Scientist: A loop phenylalanine, ringed by binder side chains, marks this site on the Maltokinase N-terminal cap domain-containing protein from Corynebacterium.

The target is: MTEATVHPEATLSPTKDELCAEFSTITERLGSYRAVDPDGEVGIEVIIGRTFSGELGQLFLSYRAADNATKKEIARMDHSVLGERSVAFGADDRVAKAEFKRIVEESDVSAGFVDREDNDIPQRFTAYGTGGEGEFFCYSTLIDEPKAPGQLRVIDHETGADYLAGAVVPRASRRKA

The starting minibinder is: MTEKELKDLIVKILVELRDELKEEFLKNVKDGDSMVVDSPSGGIFIPNAKPYIIDQINYTIDLMIKSIFKKLGLSLTPN

In silico complex, binder last:
């Protein structure tokens, strides 16, 4: 299991609540889960919160150093600990998608959270993979569907519920004329 | 009608419209429907994409209605 260092005392501009308000239907942030870029360059997070329609929504984001912004940046964030960050949708970030694809395909788990002193930080939401193969997609909500291969699942530890959160989808075979 | 009463009526109508649009767009989604999704590696053909299509329809309609609430200075007031 990988560990993500979180900085709960950091000040952010925009805040994560502001990112949710601008780029999602989430109106009440509840928590998140993360994957760890093995090269240590890309922050990878899925924010979970209550949506406008009352569902549990997801906002999949990547964070990069400002001089490493490479794709469809959606915001610039001042992080009081890490400095200026380039924010993008995780769906538009090859590294973020690759790491969740790996988690699904290898039946791995989302990162544990630690502070700068390596103390465990409690997590309401954790994710795990169910195997399979293919391109990773993160759903915009947590979905009450039965567990099956090829999925990213999210457990809400406050309720015990286990949701479909994403999937890997194999490329379709070519049809012959 | 007071300003508050008018705003409450508009909120009610927009919530009802949100639900009606979701029902209308979802009624034709079938098992086995397929989709092409853009990705950094190019377009991906997804067979059996019903859960993804449903998720995207619901999300898009919520974004549209949320945008209208923002432009009108309205909010949902639960309970």

Colleague: The structures and binding effects are all computed, and none has been tested experimentally.

Scientist: In the binder's second helix, Asp55 hydrogen-bonds to target Ser140 and Thr141, and Leu63 rests on target Thr25. Any binding benefit from D55P with L63F?

Colleague: None, it's a predicted liability, and no reliable binding arrangement emerges. Proline probably forfeits those bonds and strains the helix, though either replacement could contribute.

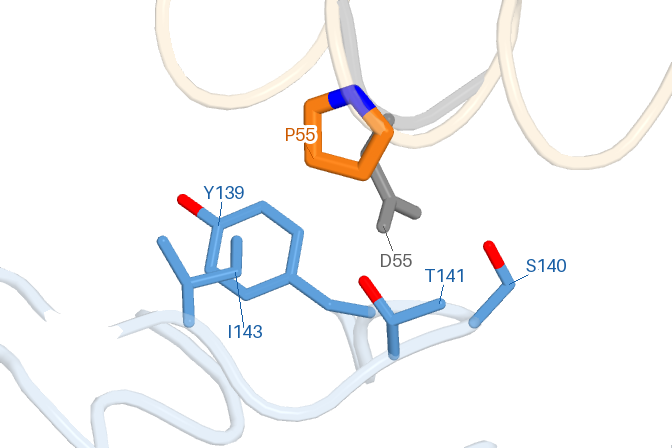
D55P near target Tyr139, Ser140 and Thr141, with the old side chain gray, the new orange and target residues blue. Dashes in these pictures mark polar contacts in a single prediction; a bond that most other predictions lack is treated as absent in the text.

Scientist: Tyr59, in that helix, touches target Thr25 and Ser140 and hydrogen-bonds to the target's Phe23 backbone. Which binds more tightly, Y59H or the running best?

Colleague: Neither; they look equivalent in the predictions. Histidine keeps only the Ser140 contact, suggesting the hydrogen bond is dispensable.

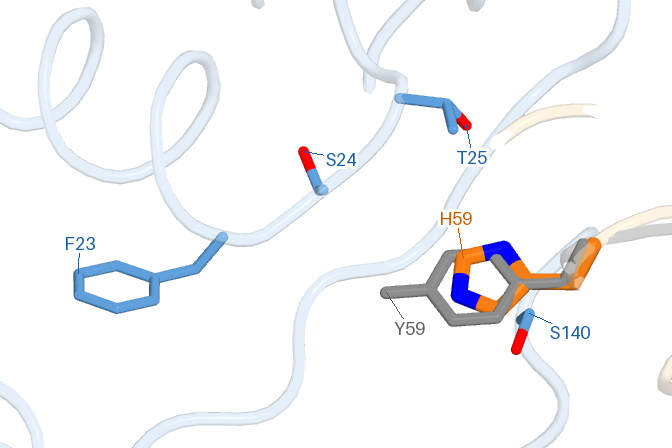
Y59H near target Phe23, Thr25 and Ser140.

Scientist: Ile44, in the binder's second strand, lies against target Glu135 and Phe137. Is a mutant combining I44L with D55P and L63Y, at those earlier helix contacts, a stronger binder?

Colleague: No, predicted weaker, with no convincing placement. Proline is again a suspect, but position 63 also changes both times.

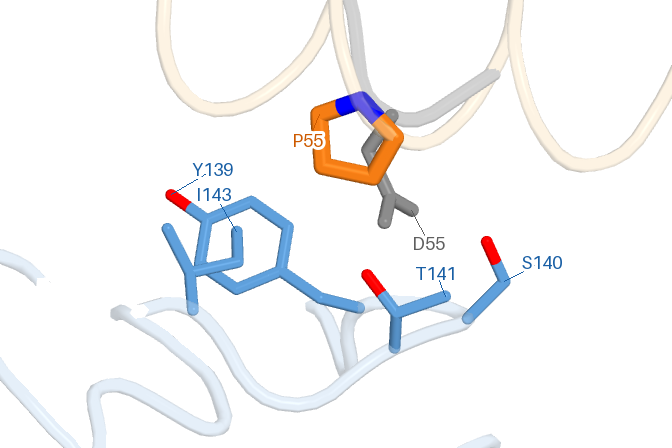
D55P beside target Tyr139, Ser140, Thr141 and Ile143.

Scientist: Lys66, in the binder's second helix, hydrogen-bonds to the backbone of target Ala21 and Ser24. Would K66V, with I44V in the strand, help or hurt?

Colleague: Help, by a large predicted margin, making this the running best. The binder shifts: Val66 meets target Phe52, Val44 has no steady contact, and first-helix Arg18 gains a salt bridge to target Glu55. That repositioning may explain the gain, but neither replacement can be credited alone.

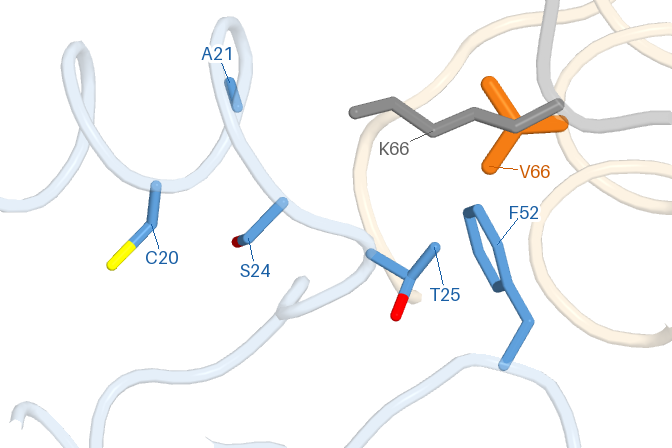
K66V near target Ala21, Ser24 and Phe52.

Scientist: In the same helix, binder Tyr52 grazes target Tyr139, while Asn58 touches target Glu55 and hydrogen-bonds to Thr141. I'm curious whether Y52R with N58A holds the target more firmly.

Colleague: No, far less firmly in the predictions, with no dependable complex. Losing asparagine's hydrogen bond or putting a charge near the target's aromatic rings could be responsible.

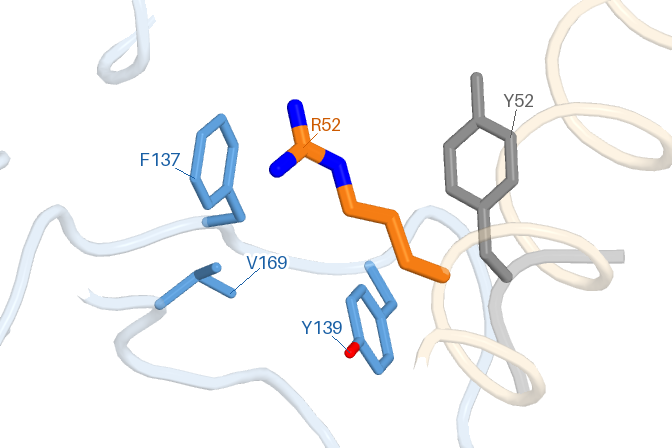
Y52R near target Phe137, Tyr139 and Val169.

Scientist: Binder Asp55 still bonds to the backbone of target Ser140 and Thr141, and Phe69, farther along the helix, leans on target Phe52. Does D55L with F69L cost us anything?

Colleague: Yes, much of the predicted binding, and the placement becomes uncertain. Leucine's side chain cannot accept backbone hydrogen bonds as aspartate's does, a plausible cause, although F69L may share the blame.

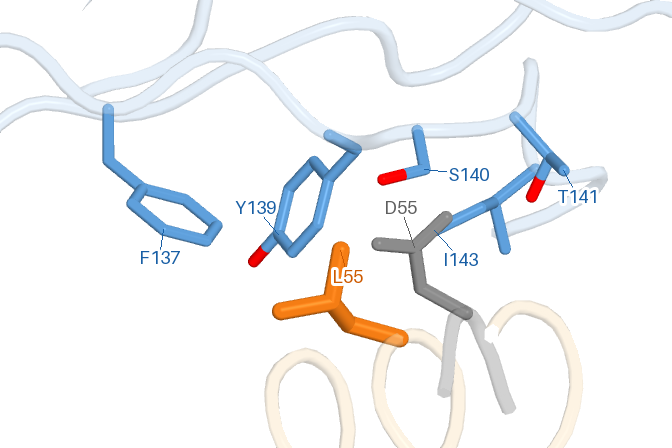
D55L, laid onto the earlier design's pose, near target Tyr139, Ser140 and Thr141.

Scientist: Phe45, in the binder's second strand, brushes target Val169 and Lys176. Any benefit from F45Y plus N58E, at the asparagine contacting target Glu55 and Thr141?

Colleague: None, it's a large predicted liability. Binder Tyr45 makes only glancing contacts. Glu58 keeps the hydrogen bond but brings negative charge beside target Glu55, so repulsion is a likely contributor.

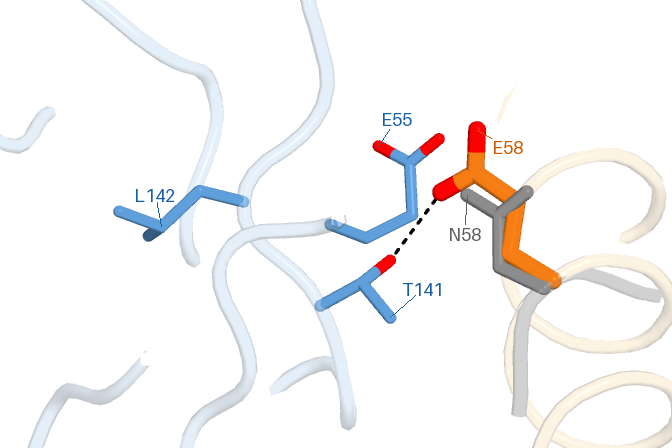
N58E near target Glu55 and Thr141.

Scientist: Compare F69Y, at the ring resting on target Phe52, with the running best. Which binds more tightly?

Colleague: Neither, as modelled. Tyrosine keeps that contact, so either ring seems to serve. The running best stays.

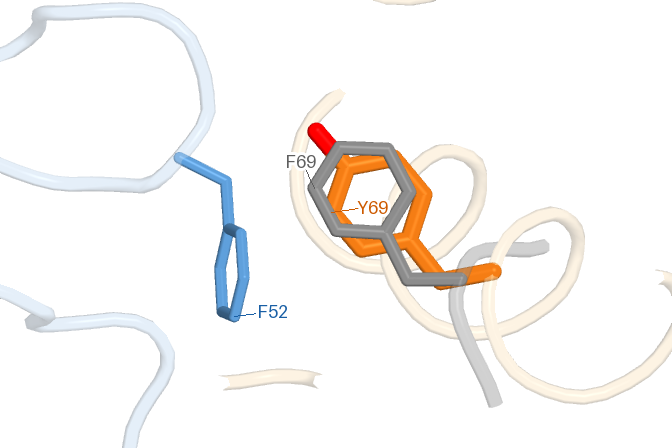
F69Y beside target Phe52.

Scientist: Binder Tyr52 only skims target Tyr139. Is the Y52F mutant stronger?

Colleague: No, predicted equivalent. Phenylalanine skims the same residue, suggesting the hydroxyl adds little.

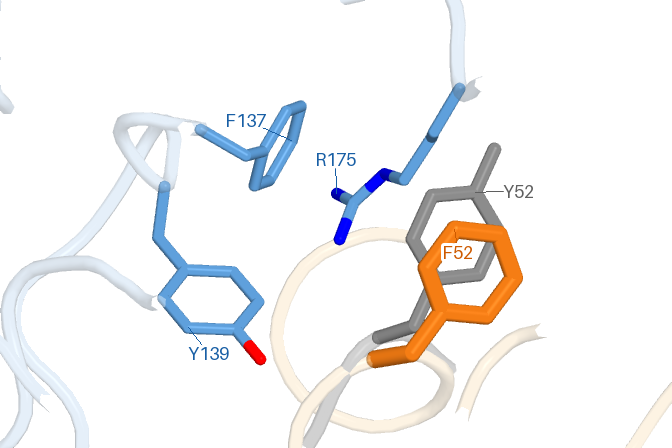
Y52F near target Phe137 and Tyr139.

Scientist: Binder Pro47, in the second strand, contacts target Val169, while Val66 and Phe69 meet target Phe52. Would P47A, V66K and F69Y together help or hurt?

Colleague: Help, by prediction, and all three enter the running best. Binder Lys66 recovers its bonds to the target backbone and, like Tyr69, touches target Phe52. Ala47 eases away from target Val169, while binder Val44 gains a backbone-to-backbone hydrogen bond with target Ala172. F69Y alone is neutral, so the restored lysine or better strand pairing may matter more.

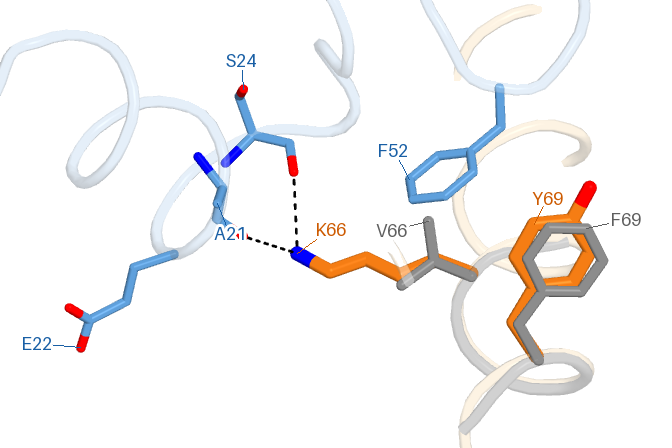
V66K and F69Y near target Ala21, Ser24 and Phe52.

Scientist: Gly42, in a binder loop, scarcely reaches target Arg174. I wonder whether G42Y leaves the target more firmly bound.

Colleague: Yes, more firmly in the predictions, and it becomes the running best. Tyrosine nestles against target Ala91, Lys97, Phe136 and Phe137 and hydrogen-bonds to the Cys138 backbone. Binder Ser41 also gains bonds to target Asp92 and Lys97. The ring probably fills space that glycine leaves empty.

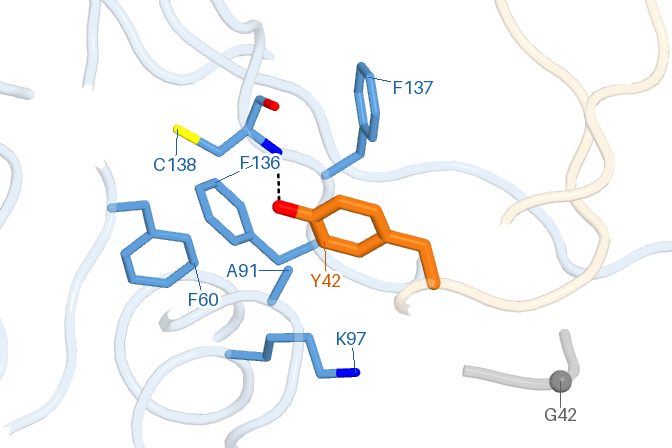
G42Y, with the old binder laid onto the new pose, near target Ala91, Lys97, Phe136, Phe137 and Cys138.

Scientist: Binder Tyr59 now rests on target Thr25 and Ser140. Does Y59T cost anything?

Colleague: No cost; predicted binding holds, though the running best stays. Like histidine, threonine retains Ser140, so a large ring appears unnecessary.

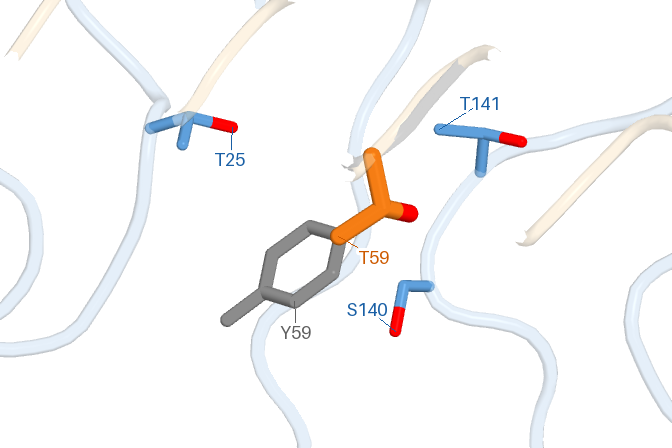
Y59T near target Thr25 and Ser140.

Scientist: Binder Tyr52 now contacts target Phe137. Asp62, in the same helix, touches target Thr25 and hydrogen-bonds to target Thr51, Phe52 and Ser53. Any benefit from Y52F with D62A?

Colleague: No predicted benefit, no harm. The new phenylalanine keeps Phe137, and alanine keeps only Thr25. Binder Arg18 gains a bond to the target's Ser53 backbone, perhaps offsetting the lost ones.

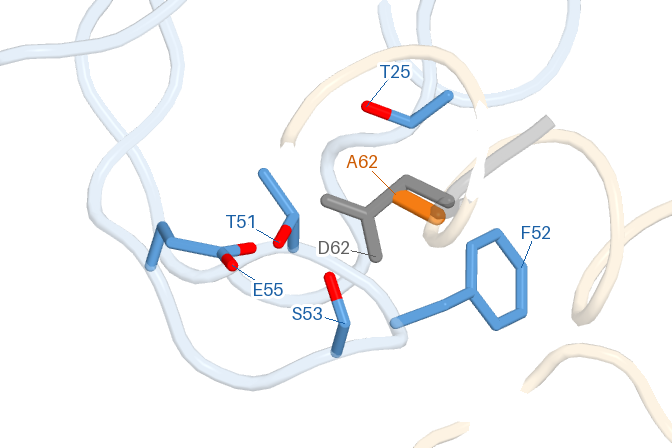
D62A near target Thr25, Thr51, Phe52 and Ser53.

Scientist: Pro51, early in that binder helix, sits against target Tyr139 and Leu164. Which binds more tightly, P51D or the running best?

Colleague: Neither; they're computed to be about equal. Aspartate preserves both contacts, and the nearby negative charge of target Glu145 seems tolerable.

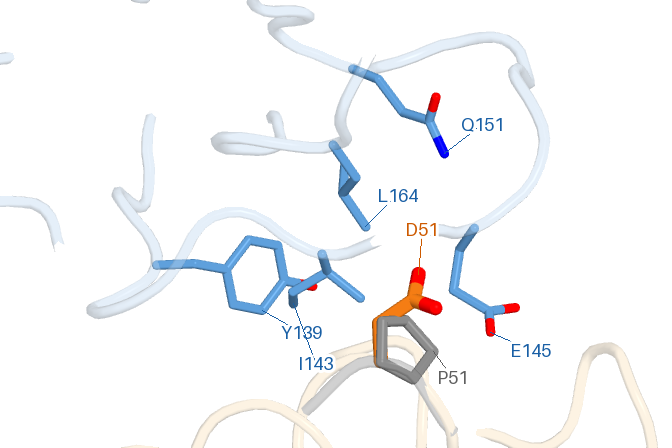
P51D near target Tyr139, Glu145 and Leu164.

Scientist: Ile65, also in that helix, touches target Phe52 and Ser53. Is I65L stronger?

Colleague: No, equivalent in the predictions. Leucine makes the same contacts, presumably because it offers similar nonpolar bulk.

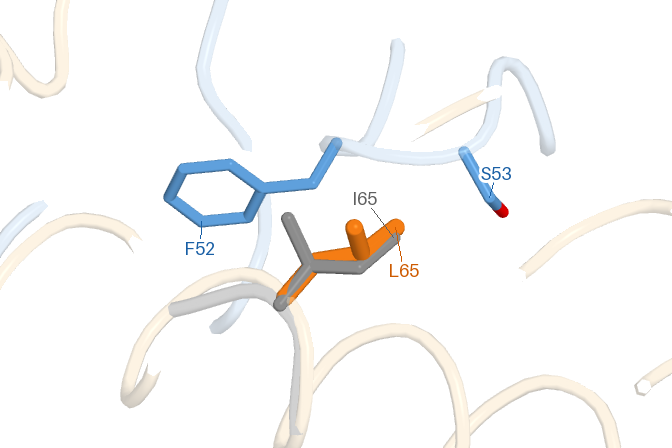
I65L beside target Phe52 and Ser53.

Scientist: The binder's loop residue Pro40 just grazes target Lys72. Would P40D help or hurt?

Colleague: Hurt, as modelled. Aspartate gains a salt bridge to target Arg171, but binder Asp38 loses its own to target Arg174, and binder Ser41 loses target Ala91 and Asp92. Proline may hold the loop in a shape that suits its neighbours.

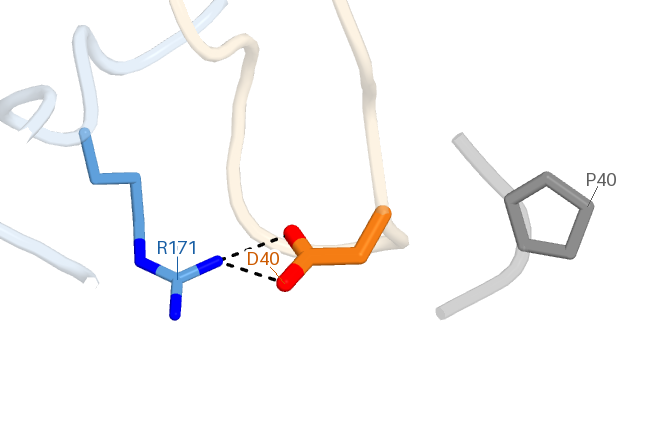
P40D, with the old binder laid onto the new pose, near target Arg171.

Scientist: Val11, in the binder's first helix, lightly brushes target Phe52 and Ser53. I'm curious whether V11L gives a firmer hold.

Colleague: No, the expected hold is just as firm. Leucine reaches Ser53 more fully, apparently to little effect.

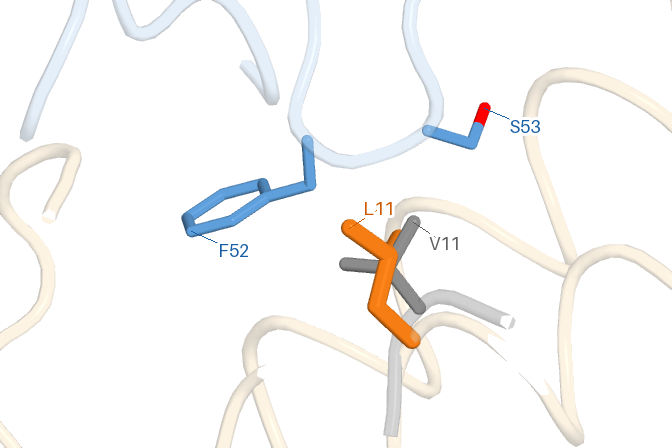
V11L near target Phe52 and Ser53.

Scientist: Binder Phe45 now lies on target Phe137 and Val169, and second-helix Lys50 forms a salt bridge with target Glu145. Does F45N with K50E cost us anything?

Colleague: Yes, predicted binding drops. Asparagine keeps only Val169, glutamate faces the like charge of Glu145, and binder Pro51 loses target Tyr139. Lost aromatic packing and repulsion could both contribute.

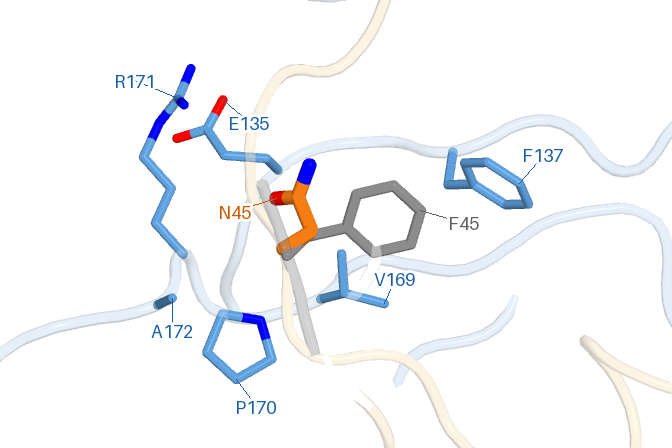
F45N near target Glu135, Phe137 and Val169.

Scientist: Which design is best overall?

Colleague: The one carrying G42Y, I44V, P47A and F69Y, with Lys66 restored. It is predicted to bind far better than the start.

Its sequence is: MTEKELKDLIVKILVELRDELKEEFLKNVKDGDSMVVDSPSYGVFIANAKPYIIDQINYTIDLMIKSIYKKLGLSLTPN

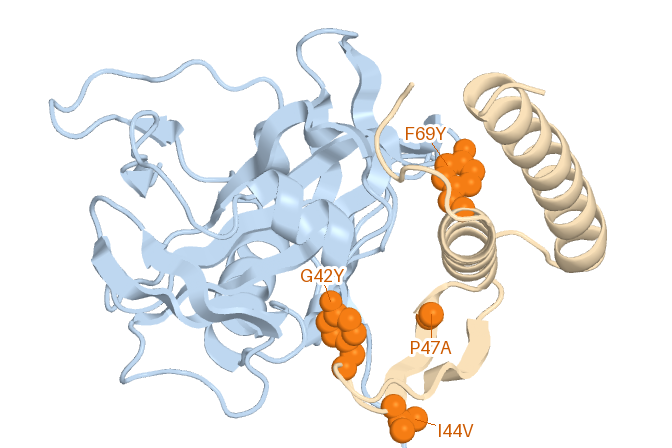
The whole final complex, with the target pale blue, the binder pale orange and side chains that differ from the start as orange spheres.

Scientist: So what does this target want from a binder?

Colleague: The predictions favor tyrosine at binder position 42, packing by target Phe136 and Phe137 and bonding to the backbone there. That is the only gain traced to a single replacement. They also favor a strand whose backbone at 44 and 46 pairs with target Ala172 and Pro170. Around target Phe52, the favored design offers an aliphatic side chain at 65, lysine at 66 and an aromatic ring at 69.

On the less certain evidence of combined replacements, the binder should keep hydrogen-bonding Asp55 and Asn58 by target Thr141, a ring at 45 against target Phe137, and a positive charge at 50 opposite target Glu145. Binder positions 11, 51, 59 and 62 look more forgiving, and 52 takes either tyrosine or phenylalanine. The predictions argue against trading the binder's Pro40 for aspartate and, more tentatively, against proline or leucine at 55, arginine at 52, and negative charges at 50 or 58, where they face target glutamates.